User: One lysine stands out on glycine cleavage system H protein, my target: in cells, it carries the lipoyl group. I have an 86-residue minibinder posed around it, and I want to learn what makes this binder better or worse.
Target sequence: MPTSAGCWRSRSGTAAFPPGSSPCPSIGGRPDVSVPLDRRYTRDHEWVRLDGDEATVGITAYAAEQLGDIVFVELPDVGRALEAAQSFGVVESVKAVSDLFAPLGGEVLATNDTLVGSPELVNSDPYEGGWMIRVRVSDPGDLDELLDGPGYDAVVAPG
Starting binder sequence: GILARADTPDYYLRLVEHKGNILFLVFRKEPPRRGAQAVYTKTQPGRNVEAKRRAFEELVRRMERARFRSDEELARFMDDFFRSLQ

In silico complex, binder last:
Amino acid sequence: MPTSAGCWRSRSGTAAFPPGSSPCPSIGGRPDVSVPLDRRYTRDHEWVRLDGDEATVGITAYAAEQLGDIVFVELPDVGRALEAAQSFGVVESVKAVSDLFAPLGGEVLATNDTLVGSPELVNSDPYEGGWMIRVRVSDPGDLDELLDGPGYDAVVAPG
Amino acid sequence: GILARADTPDYYLRLVEHKGNILFLVFRKEPPRRGAQAVYTKTQPGRNVEAKRRAFEELVRRMERARFRSDEELARFMDDFFRSLQ
Repeated sequence: MPTSAGCWRSRSGTAAFPPGSSPCPSIGGRPDVSVPLDRRYTRDHEWVRLDGDEATVGITAYAAEQLGDIVFVELPDVGRALEAAQSFGVVESVKAVSDLFAPLGGEVLATNDTLVGSPELVNSDPYEGGWMIRVRVSDPGDLDELLDGPGYDAVVAPG
Repeated sequence: GILARADTPDYYLRLVEHKGNILFLVFRKEPPRRGAQAVYTKTQPGRNVEAKRRAFEELVRRMERARFRSDEELARFMDDFFRSLQ
């Protein structure tokens, strides 16, 4: 296939996929009504994608939609130690200001410097280009408090 | 994007360019800041940016000396301020 690596062909609804598996994510496309299944979530609308002992963190499409057009993101310095639920930064939009909270503890390894000049990426590409920090996870037990995709969809589902 | 930012004792103030308009935004300082909504928004045409920067600076100076007992009192102050610019 000349398309995205790692995808498999979708089949009609009888496919015997492992639970939590997803079809190919769309590259540059519109997000589906549900959140990516390859990551964990907080009730405060942050997402966490794990790669070994490193975690990438951002906010969900729902959070970005609720905030409105984002005009500024403040992120921590590399090397900062974070505890779970600690504020790590701030996001400001045309109508709202919100703290950003660490979904798990760890040392900040990198921040997304592109957001300094292009904070709108958080609205347009929240799960890829809109990533915010990467951390070295200090306590894997912090993951026990995080929701999977279906659990998070239940949090944001209409009441 | 943000054109100007200021803090007063009780409020964050922002001057923002957005979709061809200039917005004056007022947020109450209340920790923690979990999605705090603007308590006042004034939208102006996107022209005469430098005049709006000067208006923003004057607004900041007035708000640094002001106390408001309610959001309604703030809104009346803001409405009067913008009326005075016309």
What holds the two together?

Reply: That lysine is K95 on the target, and it lies among nonpolar neighbors, V94, A96 and V97, with acidic residues around them. The binder's F27 covers K95, A96 and V97, while its A38, G35 and A36 pair backbone to backbone with the same stretch. L23 and L25 rest on V94, and I2 covers V71 and F72. Charge works around the rim: R5 and R14 reach E92, K19 reaches D69, and R34 reaches D44. These poses and every binding change we discuss are a model's predictions; nothing here has been observed in an experiment.

User: Start beside the lysine, then. What does A38V do?

Reply: A38 sits in a loop and holds K95 only through a backbone hydrogen bond. The substitution is predicted to improve binding by a large margin, so V38 joins the parent sequence. The backbone bond remains, and the side chain now touches K95 too. The likely reason is size: valine offers nonpolar surface that alanine lacks. Nearby, R34 shifts its contact from D44 and F101 to D99.

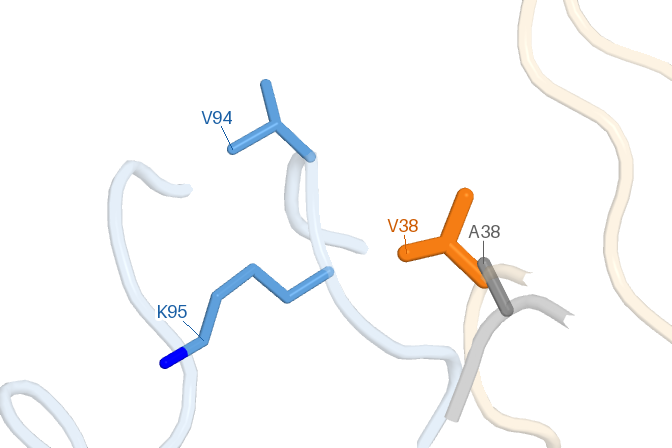
A38V on the binder, old side chain gray and new one orange, beside V94 and K95 of the target in blue. The close-ups each come from a single predicted structure, whose polar contacts are dashed; only those that persist from model to model count as bonds in the text.

User: Next, the first strand. What about I2M?

Reply: In the parent sequence, I2 lies against the target's F72. Methionine there is predicted to bind more tightly, a plain gain, and M2 is carried forward. It keeps the F72 contact, while Y12 picks up V97 and L23 regains V94. A longer, flexible nonpolar chain may suit the aromatic surface of F72, though the contact at position 2 itself hardly changes.

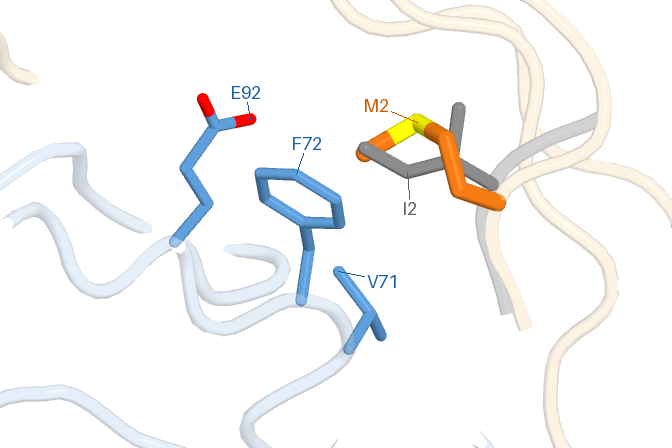
I2M on the binder, with V71, F72 and E92 of the target.

User: Now four together around the loop and fourth strand: R33K, R34L, G35P and A36L?

Reply: R33 has no steady partner. R34 contacts D99 and forms a salt bridge with it, G35 only grazes V97, S98 and D99, and A36 pairs with V97 through its backbone. The set is computed to be unfavorable, and the parent sequence stays as it was. L34 still touches D99 but cannot pair with its charge, P35 rests on S98, and L36 adds side-chain contact with V97 while keeping the backbone bond. Y12 loses V97. Losing the arginine's charge may contribute, but this round can't separate the four.

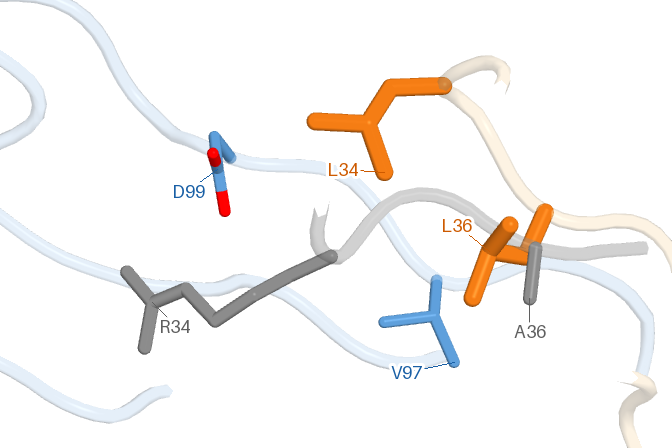
R34L and A36L on the binder, near V97 and D99 of the target, with the old binder laid onto the new pose.

User: And Q44E, on the fifth strand?

Reply: Q44 has no steady contact with the target. The substitution is predicted to be tolerated, with no clear change in binding, and Q44 stays. E44 finds no partner either, so the likely explanation is simply that this side chain lies outside the interface.

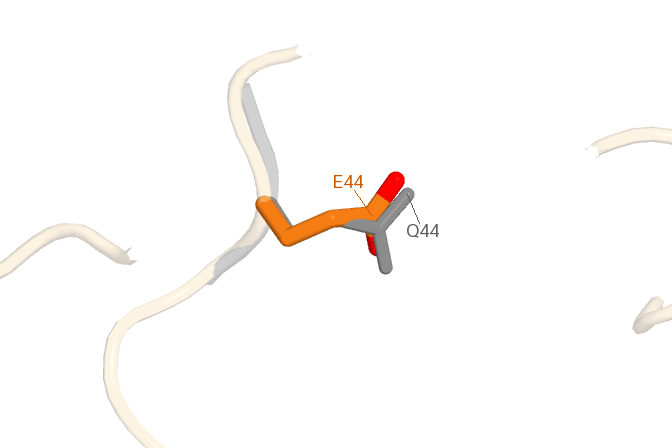
Q44E on the binder, with no target residue close enough to be drawn.

User: What if the aromatic ring on the second strand goes: Y12L?

Reply: Y12 rests on V97. Binding is predicted to stay about level, and the parent sequence keeps its tyrosine. L12 covers V97 as well, although L23 lets go of V94. Since V97 is nonpolar, either side chain can plausibly cover it; the ring doesn't appear essential.

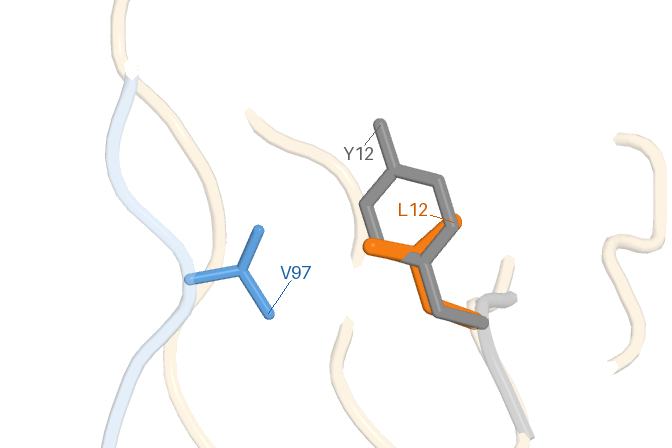
Y12L on the binder, facing V97 of the target.

User: Back to the loop, with R34P alone?

Reply: R34 touches D99 and forms a salt bridge with it. Losing that charge is predicted to make little difference, and the arginine is retained. P34 still lies against D99, without the salt bridge. This suggests that the R34–D99 ion pair adds little in this parent sequence.

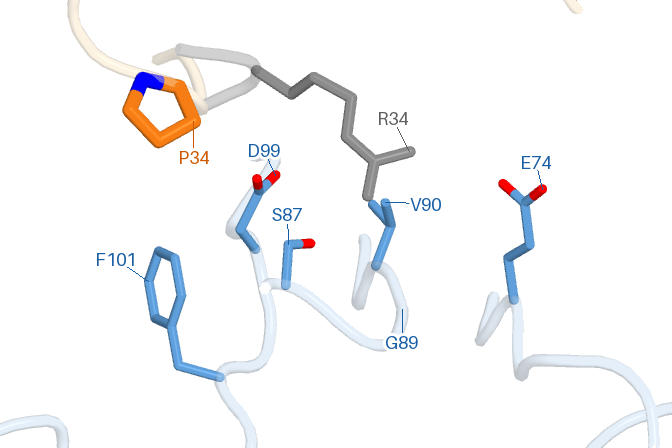
R34P on the binder, with E74, S87, G89, V90, D99 and F101 of the target.

User: R14K keeps the positive charge. How does it fare?

Reply: R14, on the second strand, forms a salt bridge with E92. The swap is predicted to be damaging, and severely so; the parent sequence keeps R14. Yet K14 still pairs with E92, and the only listed loss is Y12's contact with V97. Arginine's broader charged group can make more hydrogen bonds than lysine's, which may matter here, but the contacts don't account for so large a drop.

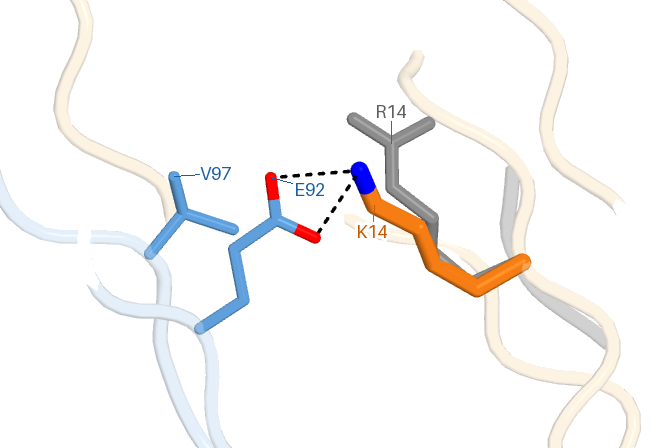
R14K on the binder, near E92 and V97 of the target.

User: Then a wider change: R14N, V16K, L25E and Q37H?

Reply: Before the change, R14 pairs with E92, V16 lightly meets V71, L25 covers V94, and Q37 brushes K95 and A96. Together the four are predicted to impair binding greatly, and none is kept. The model can't place any of the new side chains reliably, so there are no new contacts to interpret. A fair inference is that charged groups at 16 and 25 suit nonpolar V71 and V94 poorly, but the blame can't be divided among the four.

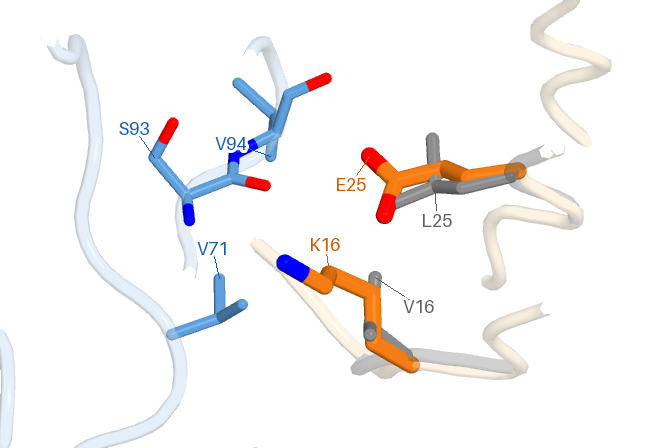
V16K and L25E on the binder, laid onto the earlier design's pose, with V71, S93 and V94 of the target.

User: And this group: V16T, H18F, F27V and R34N?

Reply: V16 has its light contact with V71. H18 hydrogen-bonds to D69 and touches V94, F27 spans K95, A96 and V97, and R34 pairs with D99. The combination is expected to hurt binding badly, so the parent sequence stands. T16 rests on V71, and F18 reaches D69, V71 and V94, but V27 keeps only V97 and N34 has no steady partner. Y12, K19 and L23 also lose their contacts. The smaller side chain at 27 is a plausible contributor, though this round doesn't isolate it.

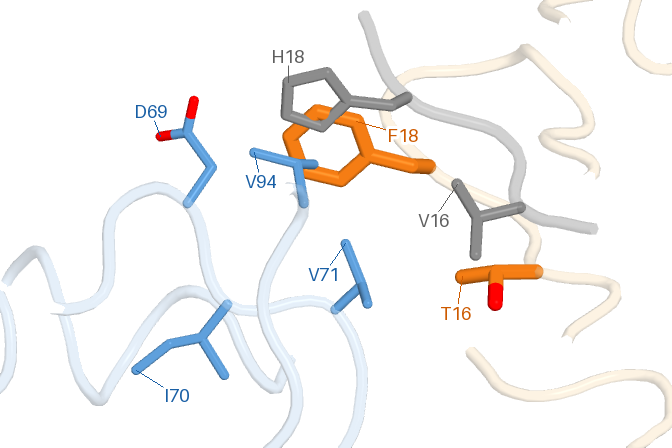
V16T and H18F on the binder, with D69, I70, V71 and V94 of the target.

User: What about a small polar residue in the loop, R34T?

Reply: R34 again starts with its contact and salt bridge to D99. Threonine is predicted to be tolerated, leaving binding about where it was, and R34 stays. T34 touches D99 and hydrogen-bonds to it. As with proline, dropping the charge costs little here, so this position seems to accept several kinds of side chain.

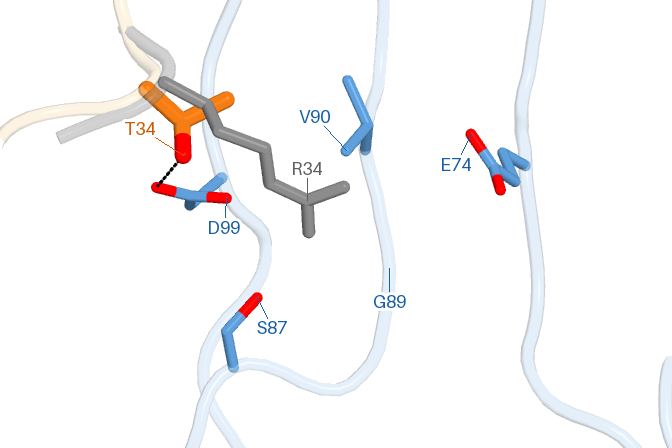
R34T on the binder, with E74, S87, G89, V90 and D99 of the target.

User: Now F27M by itself, right over the lysine?

Reply: F27, on the third strand, covers K95, A96 and V97. Methionine is computed to be highly unfavorable, and the parent sequence keeps phenylalanine. M27 holds only V97, and Y12 loses its own contact there. Methionine is nonpolar too, so the likely difference is the broad, flat ring, which covers more of this stretch.

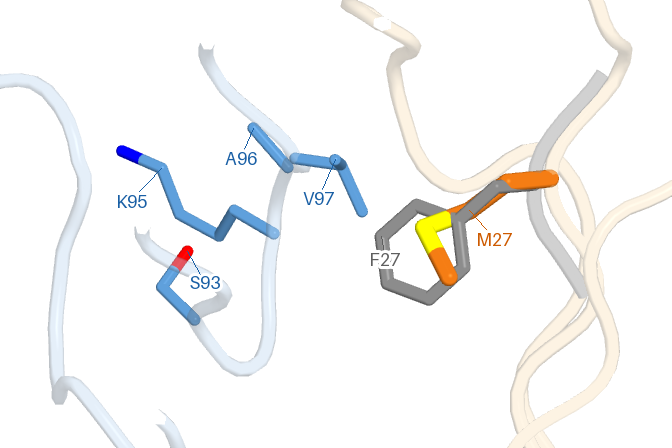
F27M on the binder, with S93, K95, A96 and V97 of the target.

User: Would a ring help at the neighboring site, L25Y?

Reply: L25 rests on V94. Tyrosine is predicted to bind much more weakly, and L25 remains. Y25 still touches V94, but L23 no longer does. The larger, partly polar side chain may fit poorly where leucine sat.

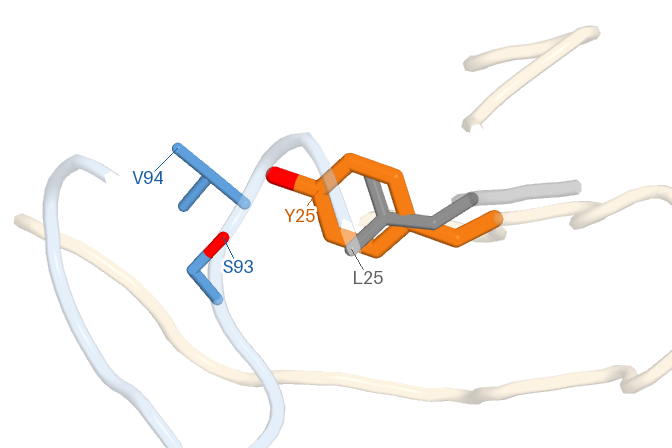
L25Y on the binder, near S93 and V94 of the target.

User: A36R, on the fourth strand?

Reply: A36 contributes a backbone hydrogen bond to V97. The substitution is predicted to be strongly damaging, so alanine is kept. R36 retains the backbone bond and forms a salt bridge with D99, but R34 loses its own. The charge pairing has moved rather than grown, and a long charged side chain may simply be too bulky for this spot.

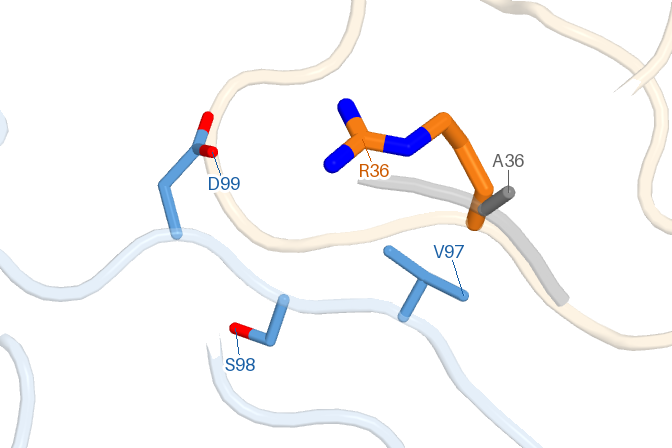
A36R on the binder, with V97, S98 and D99 of the target.

User: And going smaller at 25, with L25S?

Reply: L25 begins with its contact to V94. Serine is predicted to impair binding, plainly though less than tyrosine does, and leucine stays. S25 has no steady contact, and L23 also leaves V94. Y12 gains contact and a hydrogen bond with E92, and R14 hydrogen-bonds to the backbone of S93. Those polar gains don't appear to make up for the lost nonpolar cover.

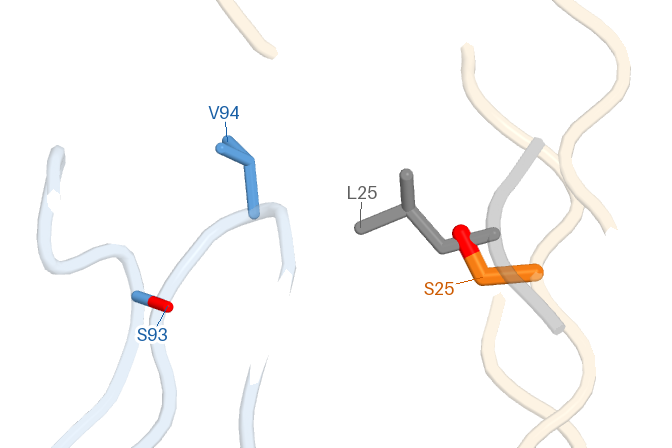
L25S on the binder, near S93 and V94 of the target.

User: Return to the first strand. How about M2L?

Reply: M2 touches F72. Leucine is expected to hurt, by a plain margin, and M2 stays. L2 touches F72 as well, so the contacts don't explain the drop. Methionine's longer, more flexible chain may be the difference, in keeping with the earlier comparison with isoleucine.

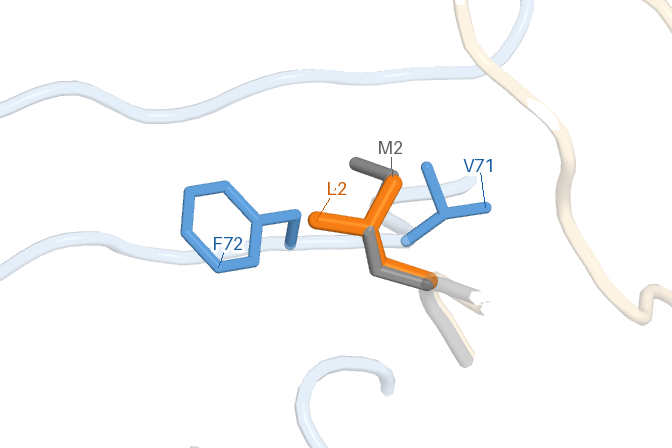
M2L on the binder, with V71 and F72 of the target and the old binder laid onto the new pose.

User: What does reversing a charge do, in K19E?

Reply: K19, in a loop, forms a salt bridge with D69. Even so, glutamate is predicted to be tolerated, with binding about unchanged, and K19 is retained. E19 places a negative charge close to D69, where some repulsion would be expected. The small effect suggests that this salt bridge carries little weight.

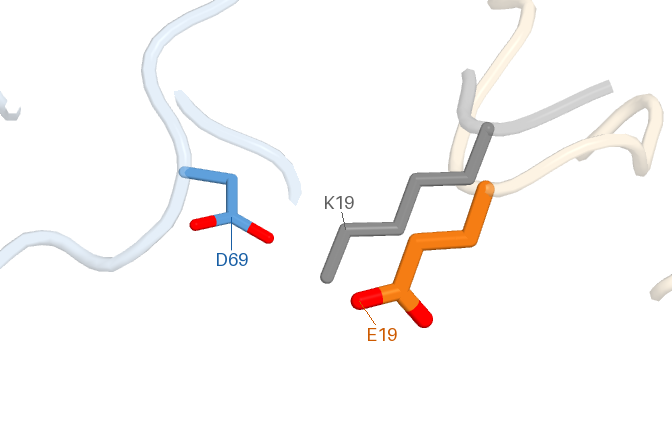
K19E on the binder, near D69 of the target.

User: And M2H?

Reply: M2 has its contact with F72. Histidine is predicted to leave binding about the same, so methionine remains. H2 keeps F72 and adds a hydrogen bond to E92, while G1 gains a backbone bond to V71 and R5 loses its contact with F72. The new polar contacts may offset what is lost.

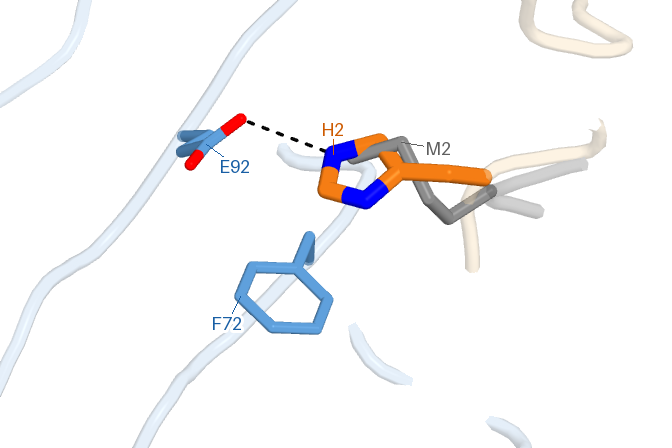
M2H on the binder, with F72 and E92 of the target.

User: Another combination: L13I, H18F, R33K and G35T?

Reply: L13 and R33 have no steady partners. H18 hydrogen-bonds to D69 and touches V94, and G35 only skims V97, S98 and D99. Together the substitutions are predicted to improve binding, a plain gain, and all four enter the parent sequence. F18 covers D69, V71 and V94, and T35 touches S98 and hydrogen-bonds to it; I13 and K33 gain nothing direct. F27 adds V94, and R34 exchanges its D99 salt bridge for ones with D44 and E46, although K19 and L23 lose contacts. Added nonpolar cover from F18 and the new polar contact from T35 are plausible reasons, but neither is isolated.

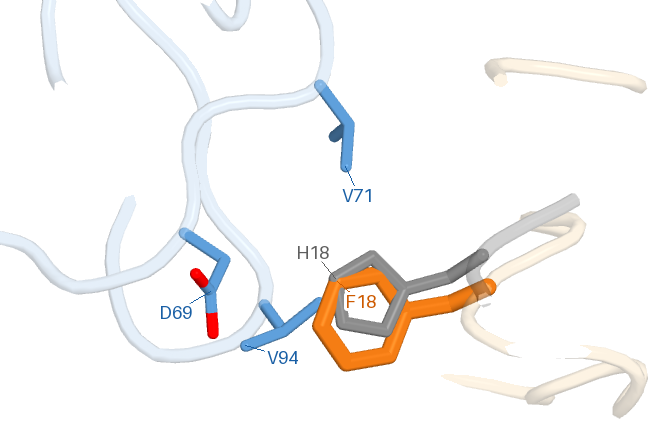
H18F on the binder, with D69, V71 and V94 of the target.

User: So which sequence comes out best overall?

Reply: The one that carries A38V, I2M, L13I, H18F, R33K and G35T. It is predicted to bind far more tightly than the starting design, and its interface is modelled with confidence.
Best binder sequence: GMLARADTPDYYIRLVEFKGNILFLVFRKEPPKRTAQVVYTKTQPGRNVEAKRRAFEELVRRMERARFRSDEELARFMDDFFRSLQ

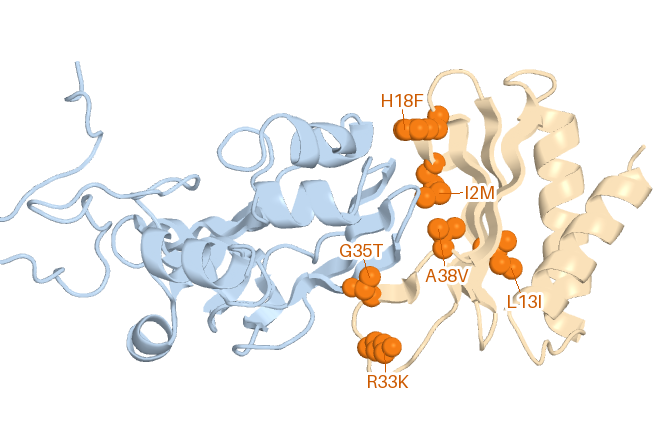
The whole final complex, target pale blue and binder pale orange, with the side chains that differ from the start as orange spheres.

User: What does this target want from a binder, then?

Reply: Around K95, the predictions favor broad nonpolar cover: phenylalanine at 27, since methionine loses much of it, and valine rather than alanine at 38. Leucine suits 25, over V94; serine is too small, and tyrosine fares worse still. At 2, facing F72, methionine is favored over isoleucine and leucine, with histidine about equal.

Arginine at 14, facing E92, should stay, because even lysine is predicted to cost a great deal. Position 36 favors a small residue beside V97: arginine there is strongly unfavorable, and leucine appears only in a losing group. Phenylalanine at 18 and threonine at 35 look promising, but they arrive together, and F18 also appears in a losing set, so their own effects are unsettled.

Other sites are more forgiving. Position 12 accepts tyrosine or leucine, 19 accepts either charge, 34 tolerated proline and threonine before the final group changed its partners, and 44 lies outside the contacts. The main things to avoid are shrinking the cover over K95 and V94, and trusting a salt bridge to prove its own worth: some can go at little predicted cost, while R14K keeps its bridge and still does badly.